The binder covers a patch of loops and helices on a GDSL family lipase from Hyphomonas. At its centre is a largely hydrophobic stretch of leucine, methionine, glycine and isoleucine, bordered by polar side chains and accessible backbone groups. The 63-residue minibinder meets this surface with three helices and a C-terminal loop.

Target sequence: MVFLGDSLTAGFGLAAEEALPEQVANVLKAEGIEARVVNAGVSGDTTANGLARFDWSVTAANADMVVIALGANDYLMGITPELAKQNLSAIIQKAKDNNIDCILVDLQPRSAMEEGGRDAAFASIYPDLAAQFGLIYYPSLMNGVENQPDLLQSDGLHPTSQGVRVMAENLAHFLEPVIERYE

Starting binder sequence: SKTEEEKEVEEKVEQYREAFENGDEEKKEEVFYEVHEEFNDDQKAAFYNEAKEVAREIRGPLY

A model of the two together, with the target as the first chain:
Amino acid sequence: MVFLGDSLTAGFGLAAEEALPEQVANVLKAEGIEARVVNAGVSGDTTANGLARFDWSVTAANADMVVIALGANDYLMGITPELAKQNLSAIIQKAKDNNIDCILVDLQPRSAMEEGGRDAAFASIYPDLAAQFGLIYYPSLMNGVENQPDLLQSDGLHPTSQGVRVMAENLAHFLEPVIERYE
Amino acid sequence: SKTEEEKEVEEKVEQYREAFENGDEEKKEEVFYEVHEEFNDDQKAAFYNEAKEVAREIRGPLY
């Protein structure tokens, strides 16, 4: 499975083995599940960046599944919810066209940002796309880490290695039944 | 010696920077729509790679 994402996937400020995809694989292995993971995280990437590199990062990796964890930077950079949703839809369609199953990961921390129509419209992207395409949907990537200073680096944004382990434990347990369907 | 396509990308990046520095949300959205409608895939990739650096400079860390 390929993890298509940003710094939360890439492991900003951490050793390569400490990154989220690698830790998910470690948790699954401890449960007796062998899963090949590919870390296709790029710090700072938007949905547009992910779309542009889909063929190279996902299709060329010969993936059966793609874990899509993008859109946080779209919000921070001022990209409209409409364009972010269009880019995510295009990524999902590319995966479908290549017989790659999608897992859509929601980056919940955006929903705690300032109020207004933009926050609500961004929050609605993920459940709307999951319903529209019938996707496997993981509702909160940073569950257990947001608002936990001991689990965040000094920038208050990026998880520590311990924070990533919390995220990986939660995500791996969600993925166990999904991966077993492929066996 | 930059190509015309590369010059177009640089111009849009500068428009994005100016809009972001001025807090002009409407202009930022306009830039993104113009990129979406007018740029080919190579230009879009170049634009977004530069635009994330602009955002890091102005607002601080991204994901």

All structures and binding outcomes here come from computation, not from measurement. Each trial makes one mutation in the parent, the best binder so far, and is compared with it.

## Trial 1: L62F

Leu62, in the binder's terminal loop, packs against target Gly44, Leu76 and Met77, and its backbone hydrogen-bonds to His158. With L62F, the modelled interface deteriorates sharply. Phe62 keeps Leu76 and Met77 and reaches Asn73, but loses Gly44 and the hydrogen bond. The ring probably fits this space less well than a branched side chain.

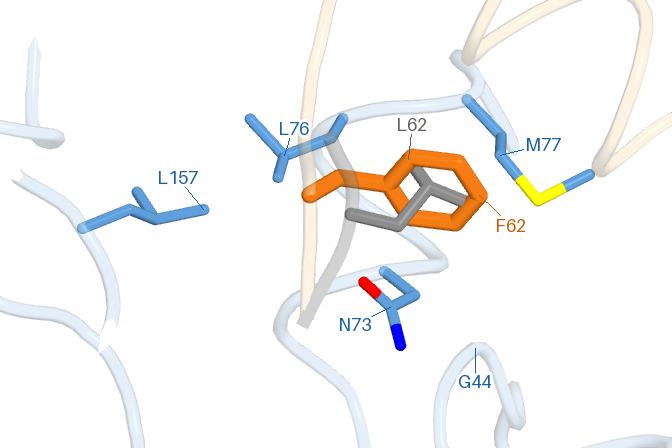
L62F beside target Gly44, Asn73, Leu76, Met77 and Leu157, with the old side chain gray, the new one orange and target residues blue. Here and below, any dashes link polar atoms that lie close in one sampled model; the text goes by what most predictions agree on, which may be fewer bonds.

## Trial 2: R56F

R56F replaces a helix 3 arginine that hydrogen-bonds to the backbone of target Ser43. The modelled interface is essentially unchanged, and the parent stays. Phe56 makes no stable target contact, and binder Tyr63 loses touch with Met142, so both lost interactions appear dispensable.

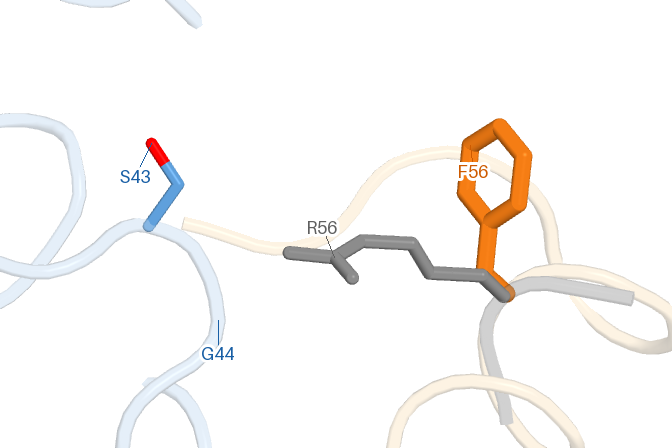
R56F with target Ser43 and Gly44.

## Trial 3: A55W

Ala55, in helix 3, only grazes target Met77. A55W makes the modelled interface deteriorate. Trp55 packs against Leu76 and Met77, and small contacts appear elsewhere, but binder Tyr16 loses its hydrogen bond to the Met77 backbone and binder Arg59 leaves Leu76. The bulky indole seems to crowd out its neighbours.

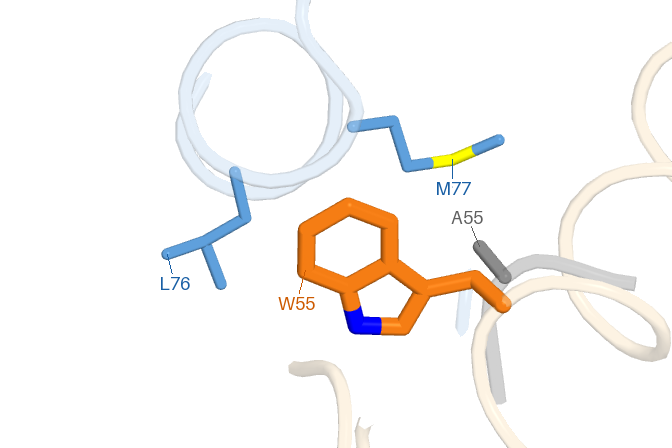
A55W with target Leu76 and Met77.

## Trial 4: F32H

Phe32, in helix 2, lies against target Gly78 and Ile79. The modelled interface deteriorates with F32H. His32 keeps Ile79 and hydrogen-bonds to the Met77 backbone, but loses Gly78, while binder Tyr33 loses Thr80. The new bond apparently cannot replace a nonpolar ring resting on glycine.

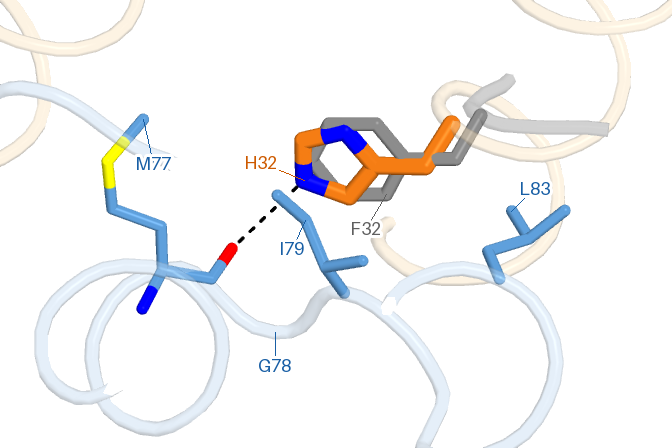
F32H with target Met77, Gly78, Ile79 and Leu83.

## Trial 5: T3Y

T3Y alters a threonine near the start of helix 1 that has no stable target contact. The modelled interface improves, and this design becomes the parent. Tyr3 has no lasting contact either, so the contacts do not explain the gain.

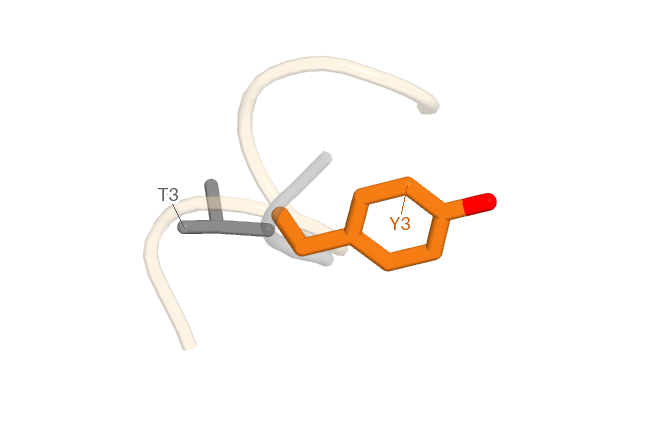
T3Y, with no target residue close enough to draw.

## Trial 6: F20W

Phe20, in helix 1, brushes target Leu76 and Met77. After F20W, the modelled interface holds level, and the mutation is not kept. Trp20 packs against Met77, suggesting that this edge position has room for a larger ring but gains little from it.

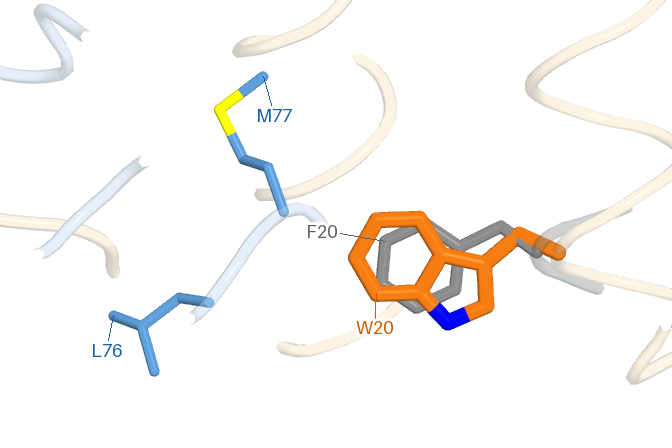
F20W with target Leu76 and Met77.

## Trial 7: R59A

R59A shortens a helix 3 arginine that packs against target Leu76. The modelled interface deteriorates severely. Ala59 makes no steady contact, and a new one between binder Pro61 and target Leu157 does not compensate. Arginine's long aliphatic stem probably matters as a cover for Leu76.

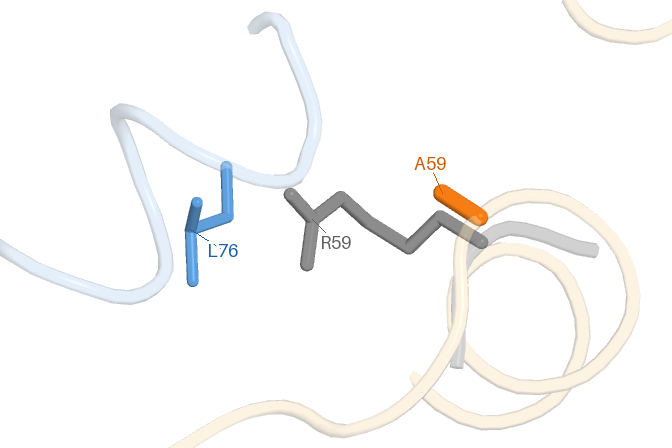
R59A with target Leu76.

## Trial 8: Y63E

The binder's last residue, Tyr63, makes backbone hydrogen bonds to target Ser7, Gly44 and Asn73. It also packs against a hydrophobic pocket that includes Leu8, Ala72, Leu76 and Leu157. Under Y63E, the modelled interface deteriorates greatly. Glu63 keeps the hydrogen bonds and forms a salt bridge with target Arg110, but loses Leu8 and Leu76 and sits near Asp6. Placing a carboxylate among nonpolar groups, beside another negative charge, is the likely cost.

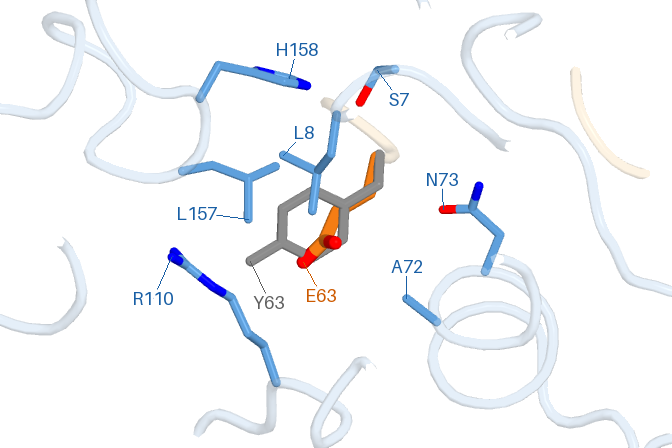
Y63E with target Ser7, Leu8, Ala72, Asn73, Arg110, Leu157 and His158.

## Trial 9: H36D

His36, in helix 2, packs against target Leu83 and hydrogen-bonds to Gln86. With H36D the modelled interface improves, and the mutation joins T3Y in the parent. Asp36 makes the same two contacts. Its carboxylate may be a better acceptor for the glutamine amide, though the contacts alone do not establish this.

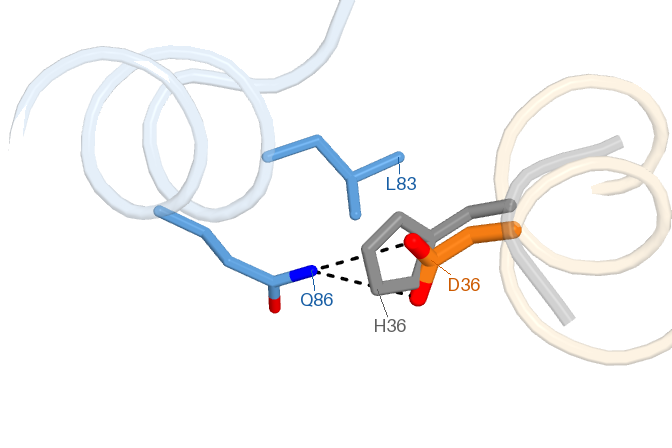
H36D with target Leu83 and Gln86.

## Trial 10: L62F

L62F is now made in the updated parent, where Leu62 still touches target Gly44, Leu76 and Met77 and bonds to His158. The modelled interface deteriorates, though less steeply than before. Phe62 again trades Gly44 for Asn73, but this time keeps the His158 bond. Poorer fit near Gly44 is therefore the more plausible common cause.

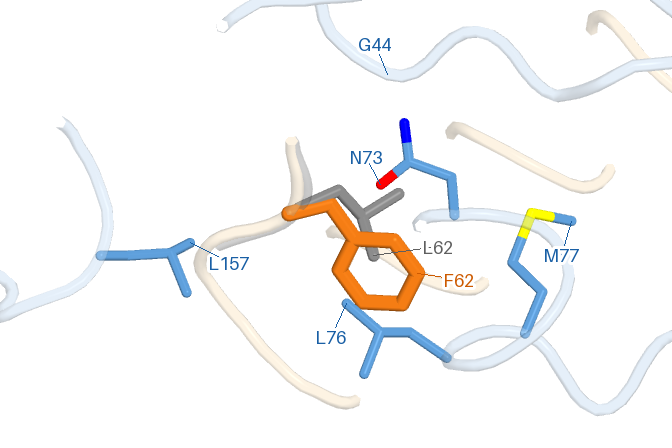
L62F with target Gly44, Asn73, Leu76, Met77 and Leu157.

## Trial 11: Y33L

Tyr33, in helix 2, packs against target Thr80 and Leu83. Y33L leaves the modelled interface about where it was, and the parent is retained. Leu33 only skims Thr80, so the tyrosine's packing seems to contribute little.

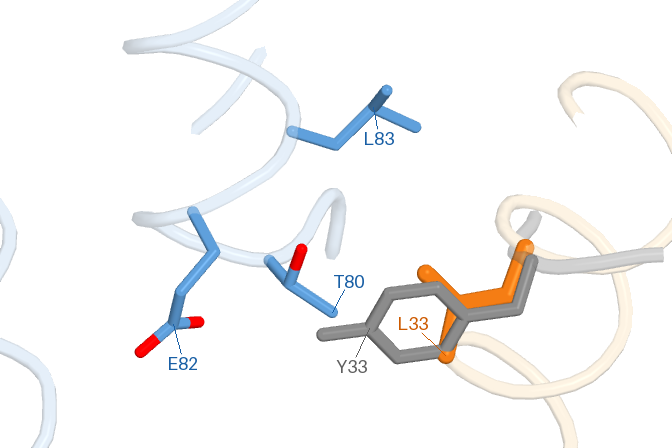
Y33L with target Thr80, Glu82 and Leu83.

## Trial 12: F32I

F32I puts a β-branched side chain in place of the ring that covers target Gly78 and Ile79. The modelled interface deteriorates markedly. Ile32 keeps only Ile79, binder Tyr33 loses Thr80 and Leu83, and binder Asp36 loses its bond to Gln86. Hydrophobicity alone seems insufficient, and the flat phenyl ring may help seat helix 2.

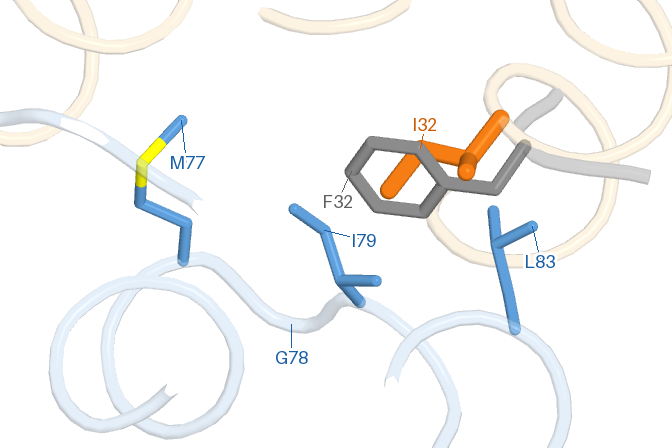
F32I with target Met77, Gly78, Ile79 and Leu83.

## Trial 13: Y63M

Y63M replaces the terminal tyrosine, which packs against target Leu8, Ala72, Leu76 and Leu157 and is anchored by its backbone. The modelled interface shows no clear change, so Tyr63 stays. Met63 keeps the backbone bonds and all this packing except Leu76. Taken with Y63E, this suggests that the pocket needs an uncharged, hydrophobic occupant, aromatic or not.

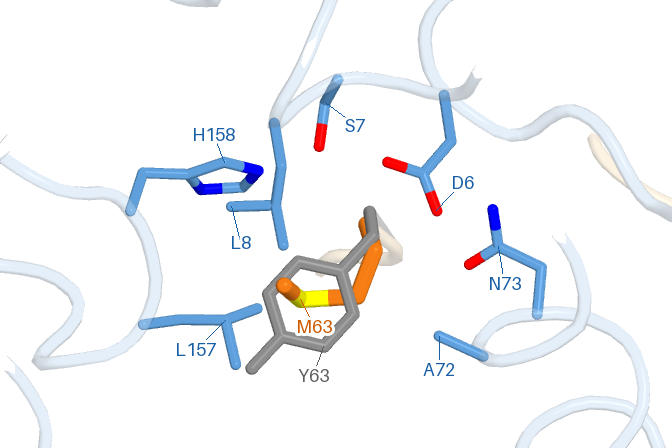
Y63M with target Asp6, Ser7, Leu8, Ala72, Asn73, Leu157 and His158.

## Trial 14: F32H

F32H is repeated in the parent carrying T3Y and H36D, where Phe32 still rests on target Gly78 and Ile79. Here the modelled interface deteriorates sharply. His32 again keeps Ile79 and bonds to the Met77 backbone. Loss of Gly78 packing is shared by every substitution tried here and is the likeliest cause, although it does not explain why histidine costs more this time.

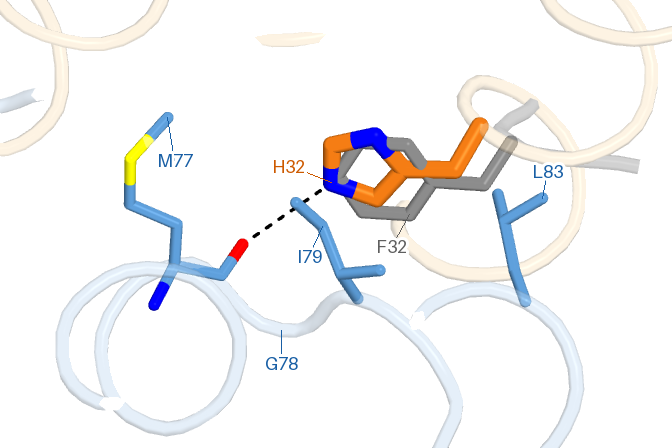
F32H with target Met77, Gly78, Ile79 and Leu83.

## Trial 15: E8Q

E8Q removes the charge from a helix 1 glutamate that has no stable target contact. The modelled interface is little different, and the mutation is dropped. Gln8 also makes no steady contact, consistent with a position outside the binding surface.

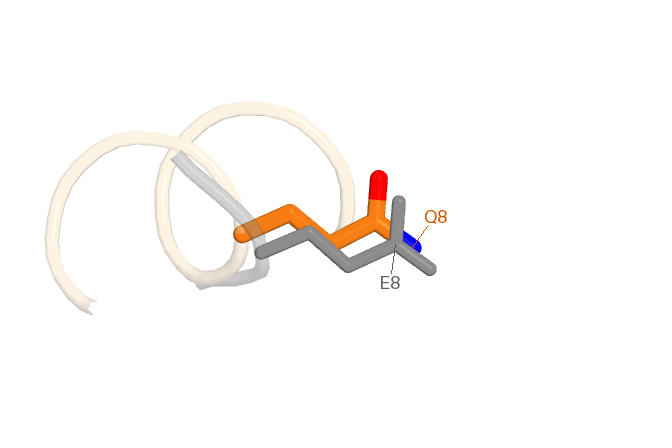
E8Q, with no target residue close enough to draw.

## Final design and target preferences

The best design carries T3Y and H36D. Its modelled interface improves on that of the starting binder and is predicted with confidence.

Final binder sequence: SKYEEEKEVEEKVEQYREAFENGDEEKKEEVFYEVDEEFNDDQKAAFYNEAKEVAREIRGPLY

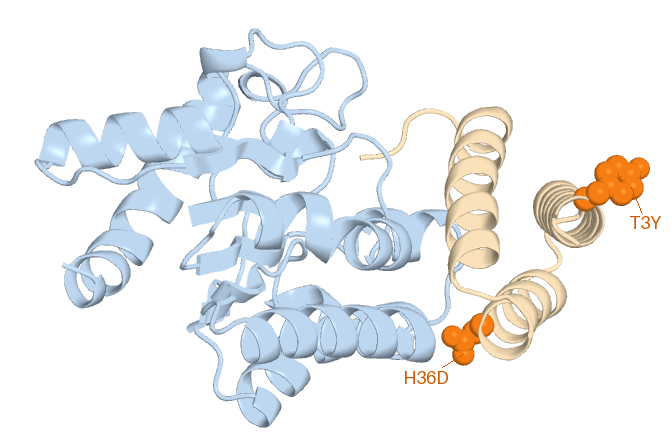
The final complex, with the target pale blue, the binder pale orange and side chains that differ from the start as orange spheres.

The predictions favor close-fitting nonpolar cover of the target stretch from Leu76 to Ile79. On the binder, this means phenylalanine at 32, a long side chain such as arginine at 59, leucine at 62 and a small residue at 55. Position 63 suits tyrosine or methionine, with its backbone bonded to target Ser7, Gly44 and Asn73. Aspartate is preferred to histidine at 36, opposite target Gln86, and tyrosine is favored at 3 for no evident reason.

Binder positions 8, 20, 33 and 56 tolerate the substitutions tried. Binder Tyr16, Glu29, Tyr48, Asn49 and Lys52 also contact the target, the last through a salt bridge to Asp45, but their importance is untested. The predictions argue against bulky rings at 55 or 62, histidine or isoleucine at 32, truncation at 59 and a negative side chain at 63, even when the mutation adds a new contact.